Designing an antibody Fv against excinuclease ABC subunit C

The target was subunit C of the excinuclease ABC DNA repair system from Roseivirga, or possibly a single domain of it.

Target sequence: MAYGGSVYILTNKNKTTLYTGVTSDLGARLRQHRNKAFPNSFTARYNLTVLVYMEHFSSIEEAIQREKAIKAKTRANKEKLIDSVNPNWDDLANEVLNW

Starting Fv: VH: QVQLVQSGSELKKPGASVKVSCKASGYSFRKYPINWVRQAPGQGLEWMGWITAFLVRPTYAQGFTGRFVFSLDTSVSTAYLQISSLKAEDTAVYYCARAMQPGFSVTGGGGPFDVWGQGTTVTVSS VL: DIQMTQSPSTLSASVGDRVTITCRASQSISNKLAWYQQKPGKAPKLLIYKASSLESGVPSRFSGSGSGTEFTLTISSLQPDDFATYYCQQDYSATWTFGQGTKLEIK

Folding the sequences together gives this model.
């Protein structure tokens, strides 16, 4: 039974813009992003719908700290992180939504 | 009900290979990692590593990076442990166990283990 | 690797006794500690996670406490079904290390 929180990275189709987020429910959050529940948000404005990275923690506090650490990375270091687990930059969203 | 069911005990000679299966049911197999745990006769529990269906890259504990191979067949919700070039010291009970947390993390996704297979005894003797 | 040391290695007790088993981590692991029970010929069974959270179906006579480096499992009144080997495990960082075990014996 899952608990805690997840850190995730979204990008656009062209992979030019990265967004790091944190949530207690990744599936629900991804549905919100796809449905543009917040149409003026950064992710809606830049069409950031491609999930390229995710990481789960047993507490939301750990996930928040990890989010901060990832946000502090340079673009190059965020790409190294994504490459380490998802070298093809496949969209992981459909997998998560089918869990 | 959530369960892991392992294949039956194996009697092998040194140098042979064995493949232990671990079939999952009652939950979303792809979401949670499968961990392998060894217990030699009269000894404690030893974590061997884990594999997640989502990220196709198993992690092996130190000491298990050679002859031990984890794999999955997600179409039948089954994890496998293959041991090649069996040695007498490989005699043990091998357990599969499900991590309670989702296993899509490079920094987490291990324990605790809330569901265990019944164990598979592998005996290696001349 | 984080080392997990249990004490005692073997404990003799009688039905009805209060029993305490300890687990020490070589570095702080916050509350990321689980306890398992294993009977001969059987798979381990999760008892406690997050140091003190009781797994579903585990009798209330089992309890866990501690944080940081020192943790305890307590059985408030031993029952015949409780004679087994107990393991702690840290889930703070990869290698998910187990303690060496504590065998709880009759008498």
């Amino acid at each position: 039974m899952a608990y805690g929180g997840s850190v995730y990275i979204l990008t656009n189709k062209n992979k030019t813009t990265l967004y790091t987020g944190v949530t207690s429910d990744l599936g629900a959050r991804l549905r919100q992003h796809r449905n543009k529940a917040f149409p003026n948000s950064f992710t809606a404005r830049y069409n950031l719908t491609v999930l390229v990275y995710m990481e789960h923690f047993s507490s939301i506090e750990e996930a928040i700290q990890r989010e901060k650490a990832i946000k502090a990375k340079t673009r190059a270091n965020k790409e190294k992180l994504i490459d380490s687990v998802n070298p093809n930059w496949d969209d992981l969203a459909n997998e998560v939504l089918n869990w | 009900q959530v369960q892991l069911v392992q294949s039956g005990s194996e009697l092998k000679k040194p140098g042979a290979s064995v493949k232990v299966s671990c079939k999952a049911s009652g939950y979303s197999f792809r979401k949670y990692p499968i961990n392998w745990v060894r217990q030699a006769p009269g000894q404690g529990l030893e974590w061997m590593g884990w594999i997640t269906a989502f990220l196709v890259r198993p992690t092996y504990a130190q000491g298990f990076t050679g002859r031990f191979v984890f794999s999955l067949d997600t179409s039948v919700s089954t994890a496998y442990l293959q041991i090649s070039s069996l040695k007498a010291e490989d005699t043990a009970v091998y357990y599969c166990a499900r991590a309670m947390q989702p296993g899509f993390s490079v920094t987490g996704g291990g324990g605790p283990f809330d569901v265990w297979g019944q164990g598979t005894t592998v005996t290696v003797s001349s | 690797d984080i080392q997990m040391t249990q004490s005692p290695s073997t404990l003799s007790a009688s039905v009805g006794d209060r029993v305490t088993i300890t687990c020490r981590a070589s570095q702080s692991i916050s509350n990321k500690l689980a306890w398992y029970q294993q009977k001969p010929g059987k798979a381990p069974k999760l008892l406690i996670y997050k140091a003190s959270s009781l797994e579903s179906g585990v009798p209330s006579r089992f309890s866990g406490s501690g944080s940081g480096t020192e943790f305890t499992l307590t059985i408030s009144s031993l029952q015949p079904d409780d004679f087994a080997t107990y393991y702690c495990q840290q889930d703070y960082s990869a290698t998910w290390t187990f303690g060496q075990g504590t065998k709880l014996e009759i008498k």

The site centred on a target strand, M54 to F57, flanked by loop residues Y3, S58 and W99 and the helical glutamates E62 and E95. Binder residues are marked HC (heavy chain) or LC (light chain), and unmarked residues belong to the target. Numbering is sequential along each chain and follows no antibody scheme. All structures and binding outcomes were computed, and none was checked by experiment.

At the start, CDR-H3 lay against the strand, HC K31 and HC F54 met W99, and salt bridges joined HC R30 to E95 and LC K32 to E62. Each mutant was built from and compared with the baseline, the best design up to that point.

1. R to Y at HC position 57, with P to T at HC position 102, was predicted to be highly detrimental to binding. HC R57 in CDR-H2 had no stable contact, whereas HC P102 in CDR-H3 rested against A2 and H56. The mutant could not be placed reliably. Losing proline's rigidity may have mattered, but neither replacement was isolated.

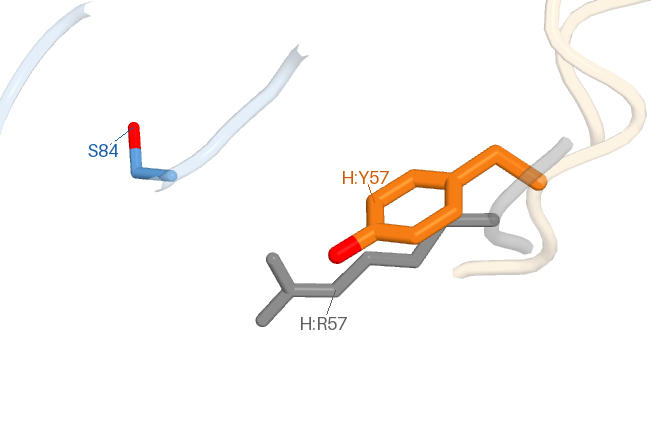
R to Y at HC position 57 near S84, overlaid on the baseline pose, with the old side chain gray, the new one orange and target residues blue. Only one of the repeated predictions is pictured each time, with dashes for its possible hydrogen bonds; the description keeps to bonds found in a majority of the models.

2. The mutant with R to K at HC position 30 and P to Y at HC position 102 was expected to bind far less tightly. No dependable pose emerged. Shorter lysine might have reached E95 poorly, or tyrosine might have crowded the space beside H56.

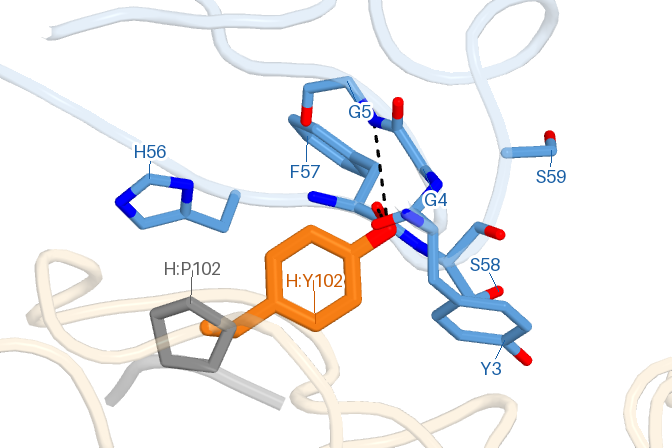
P to Y at HC position 102, with target Y3 to G5 and H56 to S59.

3. G to N at HC position 110, with W to S at LC position 96, was predicted to strengthen binding, and both entered the baseline. Neither position steadily touched the target before or after. HC S105 gained packing against F57 while HC P102 left H56, suggesting an indirect adjustment of CDR-H3.

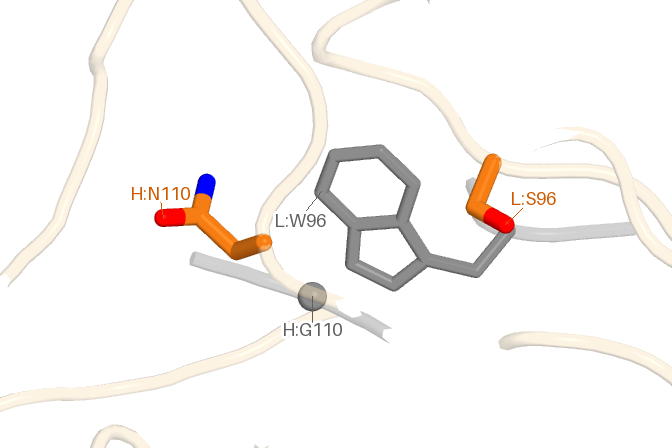
G to N at HC position 110 and W to S at LC position 96, with no target residue close enough to draw.

4. The mutant with K to E at HC position 31 and S to T at HC position 105 was modelled as a much weaker binder. HC K31 had lain against W99, and HC S105 had hydrogen-bonded to E55 beside F57. Without a trustworthy pose, charge reversal near an acidic surface and crowding by threonine's methyl group both remained possible causes.

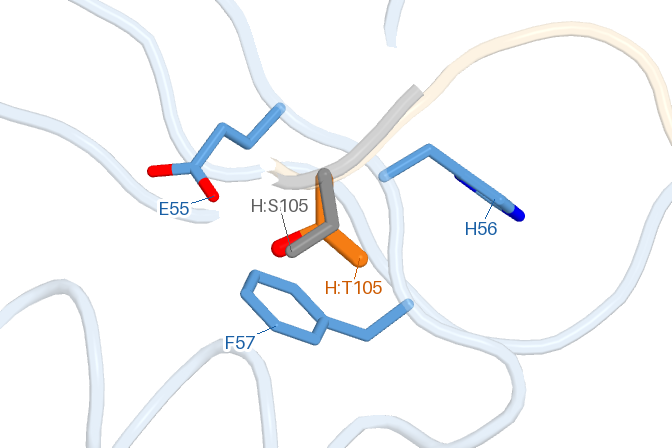
S to T at HC position 105, overlaid on the baseline pose beside E55, H56 and F57.

5. The computed effect of F to A at HC position 104 was a reduction in binding. Alanine kept the main-chain hydrogen bond with H56 but lost the ring's packing against M54 and V85. Neighbouring loop residues gained contacts, apparently too little to make up for that hydrophobic cover.

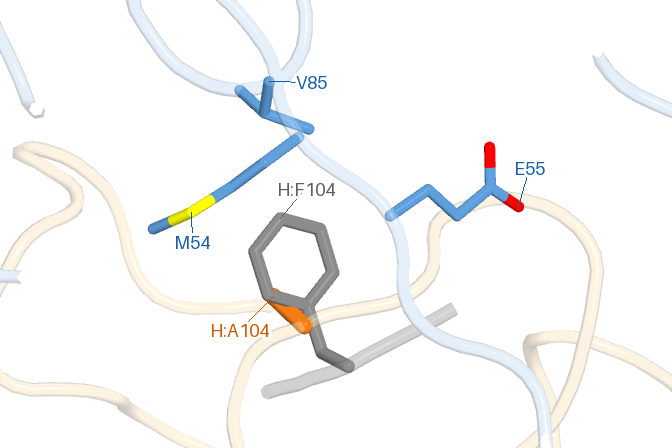
F to A at HC position 104, with M54, E55 and V85.

6. V to I at HC position 106 was predicted to be beneficial and was carried forward. Its backbone still hydrogen-bonded to E55, while the longer side chain reached Y53 and V85, plausibly burying more nonpolar surface. HC T107 also settled against R66.

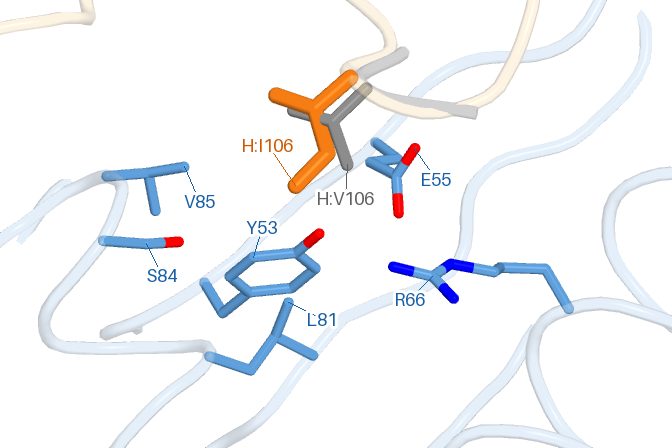
V to I at HC position 106, with Y53, E55, R66 and V85.

7. The mutant with N to D at LC position 31 and T to S at LC position 95 was expected to bind more tightly and became the baseline. Neither position held a steady contact in either form, so the benefit was probably indirect. HC Q101 gained a hydrogen bond to the Y3 backbone and LC Y49 regained packing against Y3, while HC Q101 left S58 and HC T107 left R66.

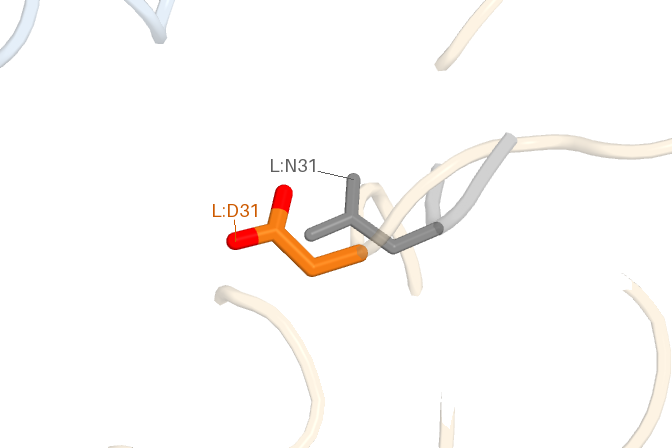
N to D at LC position 31, with no target residue in drawing range.

8. P to K at HC position 102 was predicted to weaken binding. Proline had touched A2 and W99, and lysine kept only W99. The compact ring probably fitted this spot better and helped hold the loop's shape.

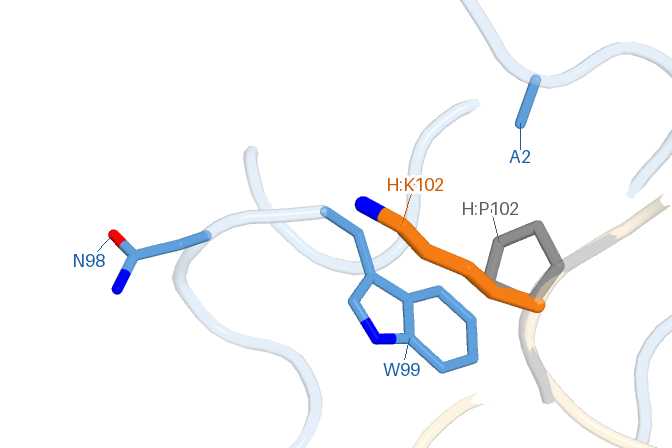
P to K at HC position 102, with A2, N98 and W99.

9. The mutant with V to W at HC position 56 was modelled as a weaker binder. In CDR-H2, tryptophan kept valine's contact with P87, reached V85 and hydrogen-bonded to the S84 backbone. These added contacts did not explain the decline.

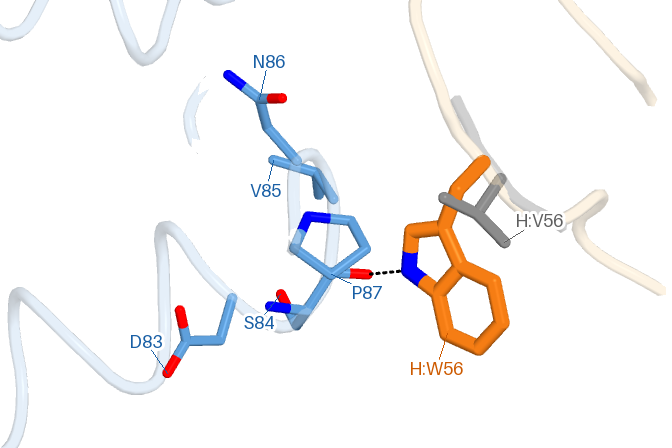
V to W at HC position 56, beside target D83 to P87.

10. The computed effect of S to Y at HC position 105, with K to L at LC position 32, was a large reduction in binding. Tyrosine traded serine's E55 hydrogen bond and F57 packing for Y53 and V85, and HC I106 lost V85. In CDR-L1, leucine merely rested against S58, where lysine had bonded to S58, S59 and E62. Either polar loss could have contributed.

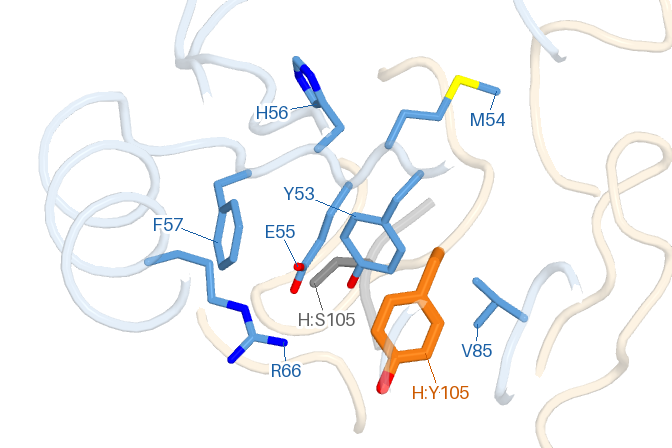
S to Y at HC position 105, with target Y53 to F57, R66 and V85.

11. K to Y at LC position 32 was predicted to be strongly detrimental. Tyrosine lay against S58, S59 and E62 and hydrogen-bonded to the S59 backbone, but the salt bridge disappeared. This mutant alone could not separate lost charge from added bulk.

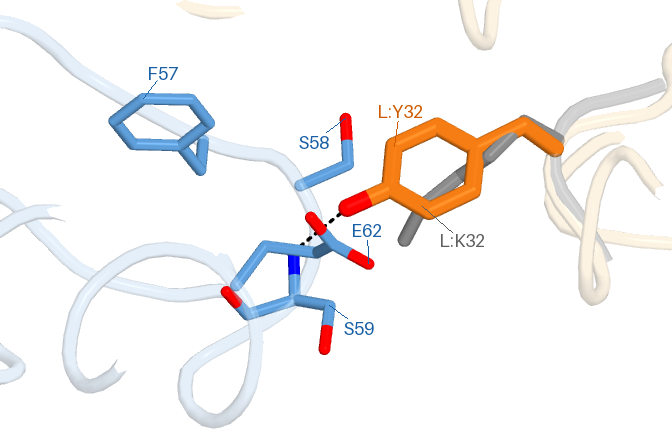
K to Y at LC position 32, with F57, S58, S59 and E62.

12. The mutant with L to K at HC position 55 and Y to M at LC position 92 was expected to bind less tightly. Leucine had packed against V85, whereas lysine only grazed V85, N86 and D90. Methionine brushed E62, where tyrosine had no lasting contact. Elsewhere, HC V56 reached V85 and HC R30 lost packing with E95. A charge beside nonpolar V85 was a plausible but unisolated cause.

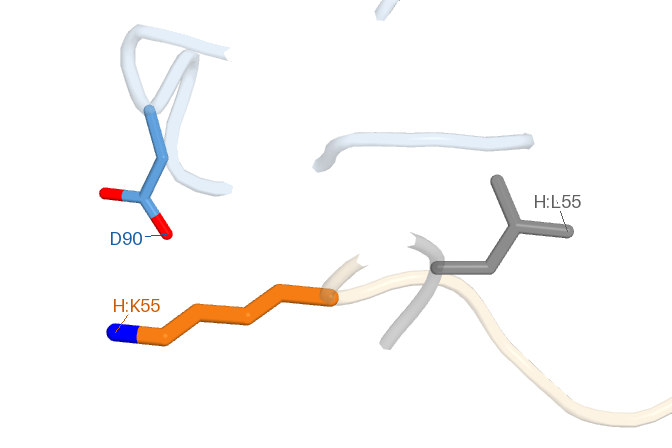
L to K at HC position 55 near D90, with the baseline overlaid on the mutant's pose.

13. K to T at LC position 32 was predicted to strengthen binding and was kept. Threonine gave up lysine's hydrogen bonds and salt bridge, only skimming S58 and E62. LC Y92 now met E62 and HC T107 returned to R66, although HC I106 lost V85. The salt bridge thus appeared dispensable, making bulk the likelier problem in mutant 11.

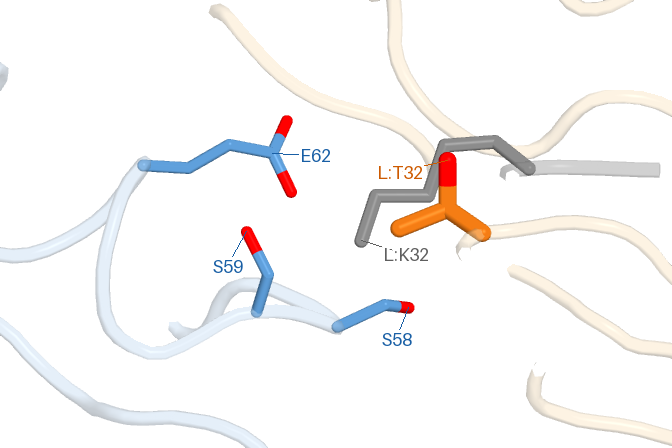
K to T at LC position 32, with S58, S59 and E62.

14. The mutant with I to V at HC position 106 and K to A at LC position 50 was modelled as a weaker binder. Valine preserved the backbone bond to E55, but alanine scarcely reached Y3, against which lysine had packed. HC F54 also lost L92, and HC T107 lost R66. Either shortening could have loosened the fit.

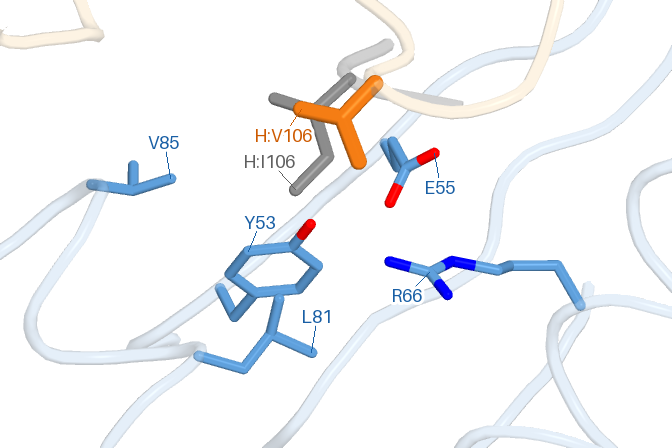
I to V at HC position 106, with Y53, E55, R66, L81 and V85.

15. The computed effect of Q to L at HC position 101, with I to P at HC position 106, was a sharp reduction in binding. Leucine added packing against F57 and S58 but lost glutamine's hydrogen bonds to Y3 and H56. Proline, lacking a backbone NH, touched E55 without bonding to it. Despite new contacts nearby, HC F104 lost M54 and HC S105 lost E55 and F57, suggesting a loop out of alignment.

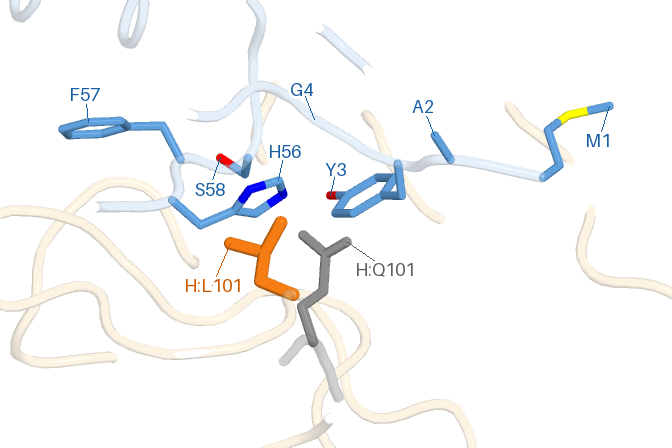
Q to L at HC position 101, with Y3, H56, F57 and S58.

16. S to Y at HC position 105, now alone, was predicted to be severely detrimental. Tyrosine abandoned E55 and F57 and only brushed H56. HC F104 lost V85 and its main-chain bond with H56, HC I106 lost its bond to E55, and the loop gained contacts with M1, Y3 and W99. The large ring probably pushed CDR-H3 off the strand.

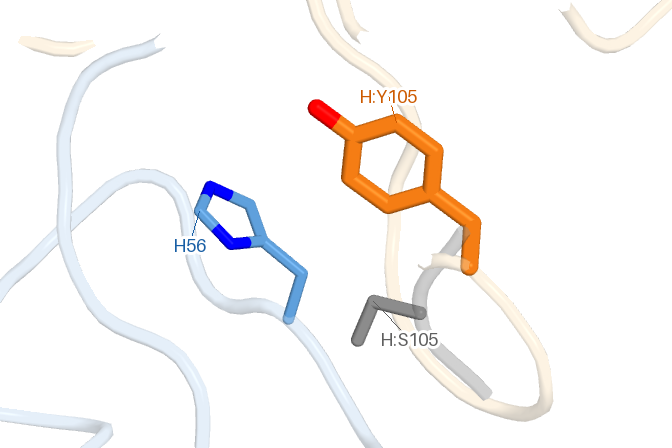
S to Y at HC position 105 near H56, with the baseline overlaid on the mutant's pose.

The best design was mutant 13, which had a confidently modelled interface and was predicted to bind far better than the start. It carried HC I106 and HC N110, together with LC D31, LC T32, LC S95 and LC S96.

Final Fv: VH: QVQLVQSGSELKKPGASVKVSCKASGYSFRKYPINWVRQAPGQGLEWMGWITAFLVRPTYAQGFTGRFVFSLDTSVSTAYLQISSLKAEDTAVYYCARAMQPGFSITGGNGPFDVWGQGTTVTVSS VL: DIQMTQSPSTLSASVGDRVTITCRASQSISDTLAWYQQKPGKAPKLLIYKASSLESGVPSRFSGSGSGTEFTLTISSLQPDDFATYYCQQDYSASSTFGQGTKLEIK

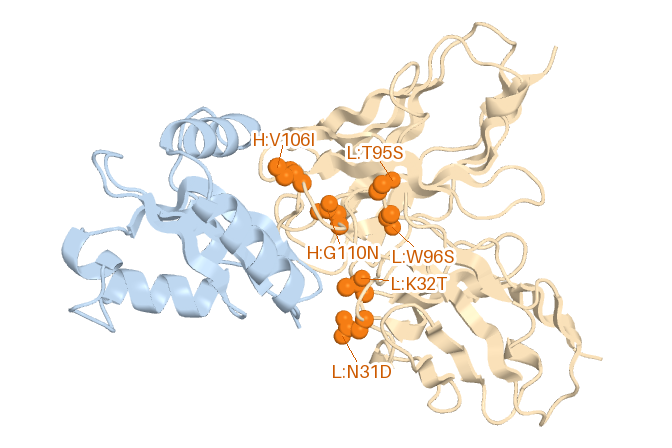
The final complex, with the target pale blue, the binder pale orange and the replaced side chains as orange spheres.

Above all, the predictions favored a CDR-H3 hydrogen-bonded along the target strand. That meant polar HC Q101 for Y3 and H56, rigid HC P102 beside W99, aromatic HC F104 over M54 and V85, and small HC S105 joining HC T107 and the HC I106 backbone around E55. At the edges, the best model kept HC R30 paired with E95, HC K31 against W99, hydrophobic HC F54 and HC L55 on the M54 and V85 patch, and LC Y49 and LC K50 against Y3, with small, polar threonine preferred at LC position 32. The predictions argued against large aromatics at HC positions 56 and 105 or LC position 32, against removing the rings at HC positions 102 and 104 and, less certainly, against trading the loop's hydrogen bonds for extra packing.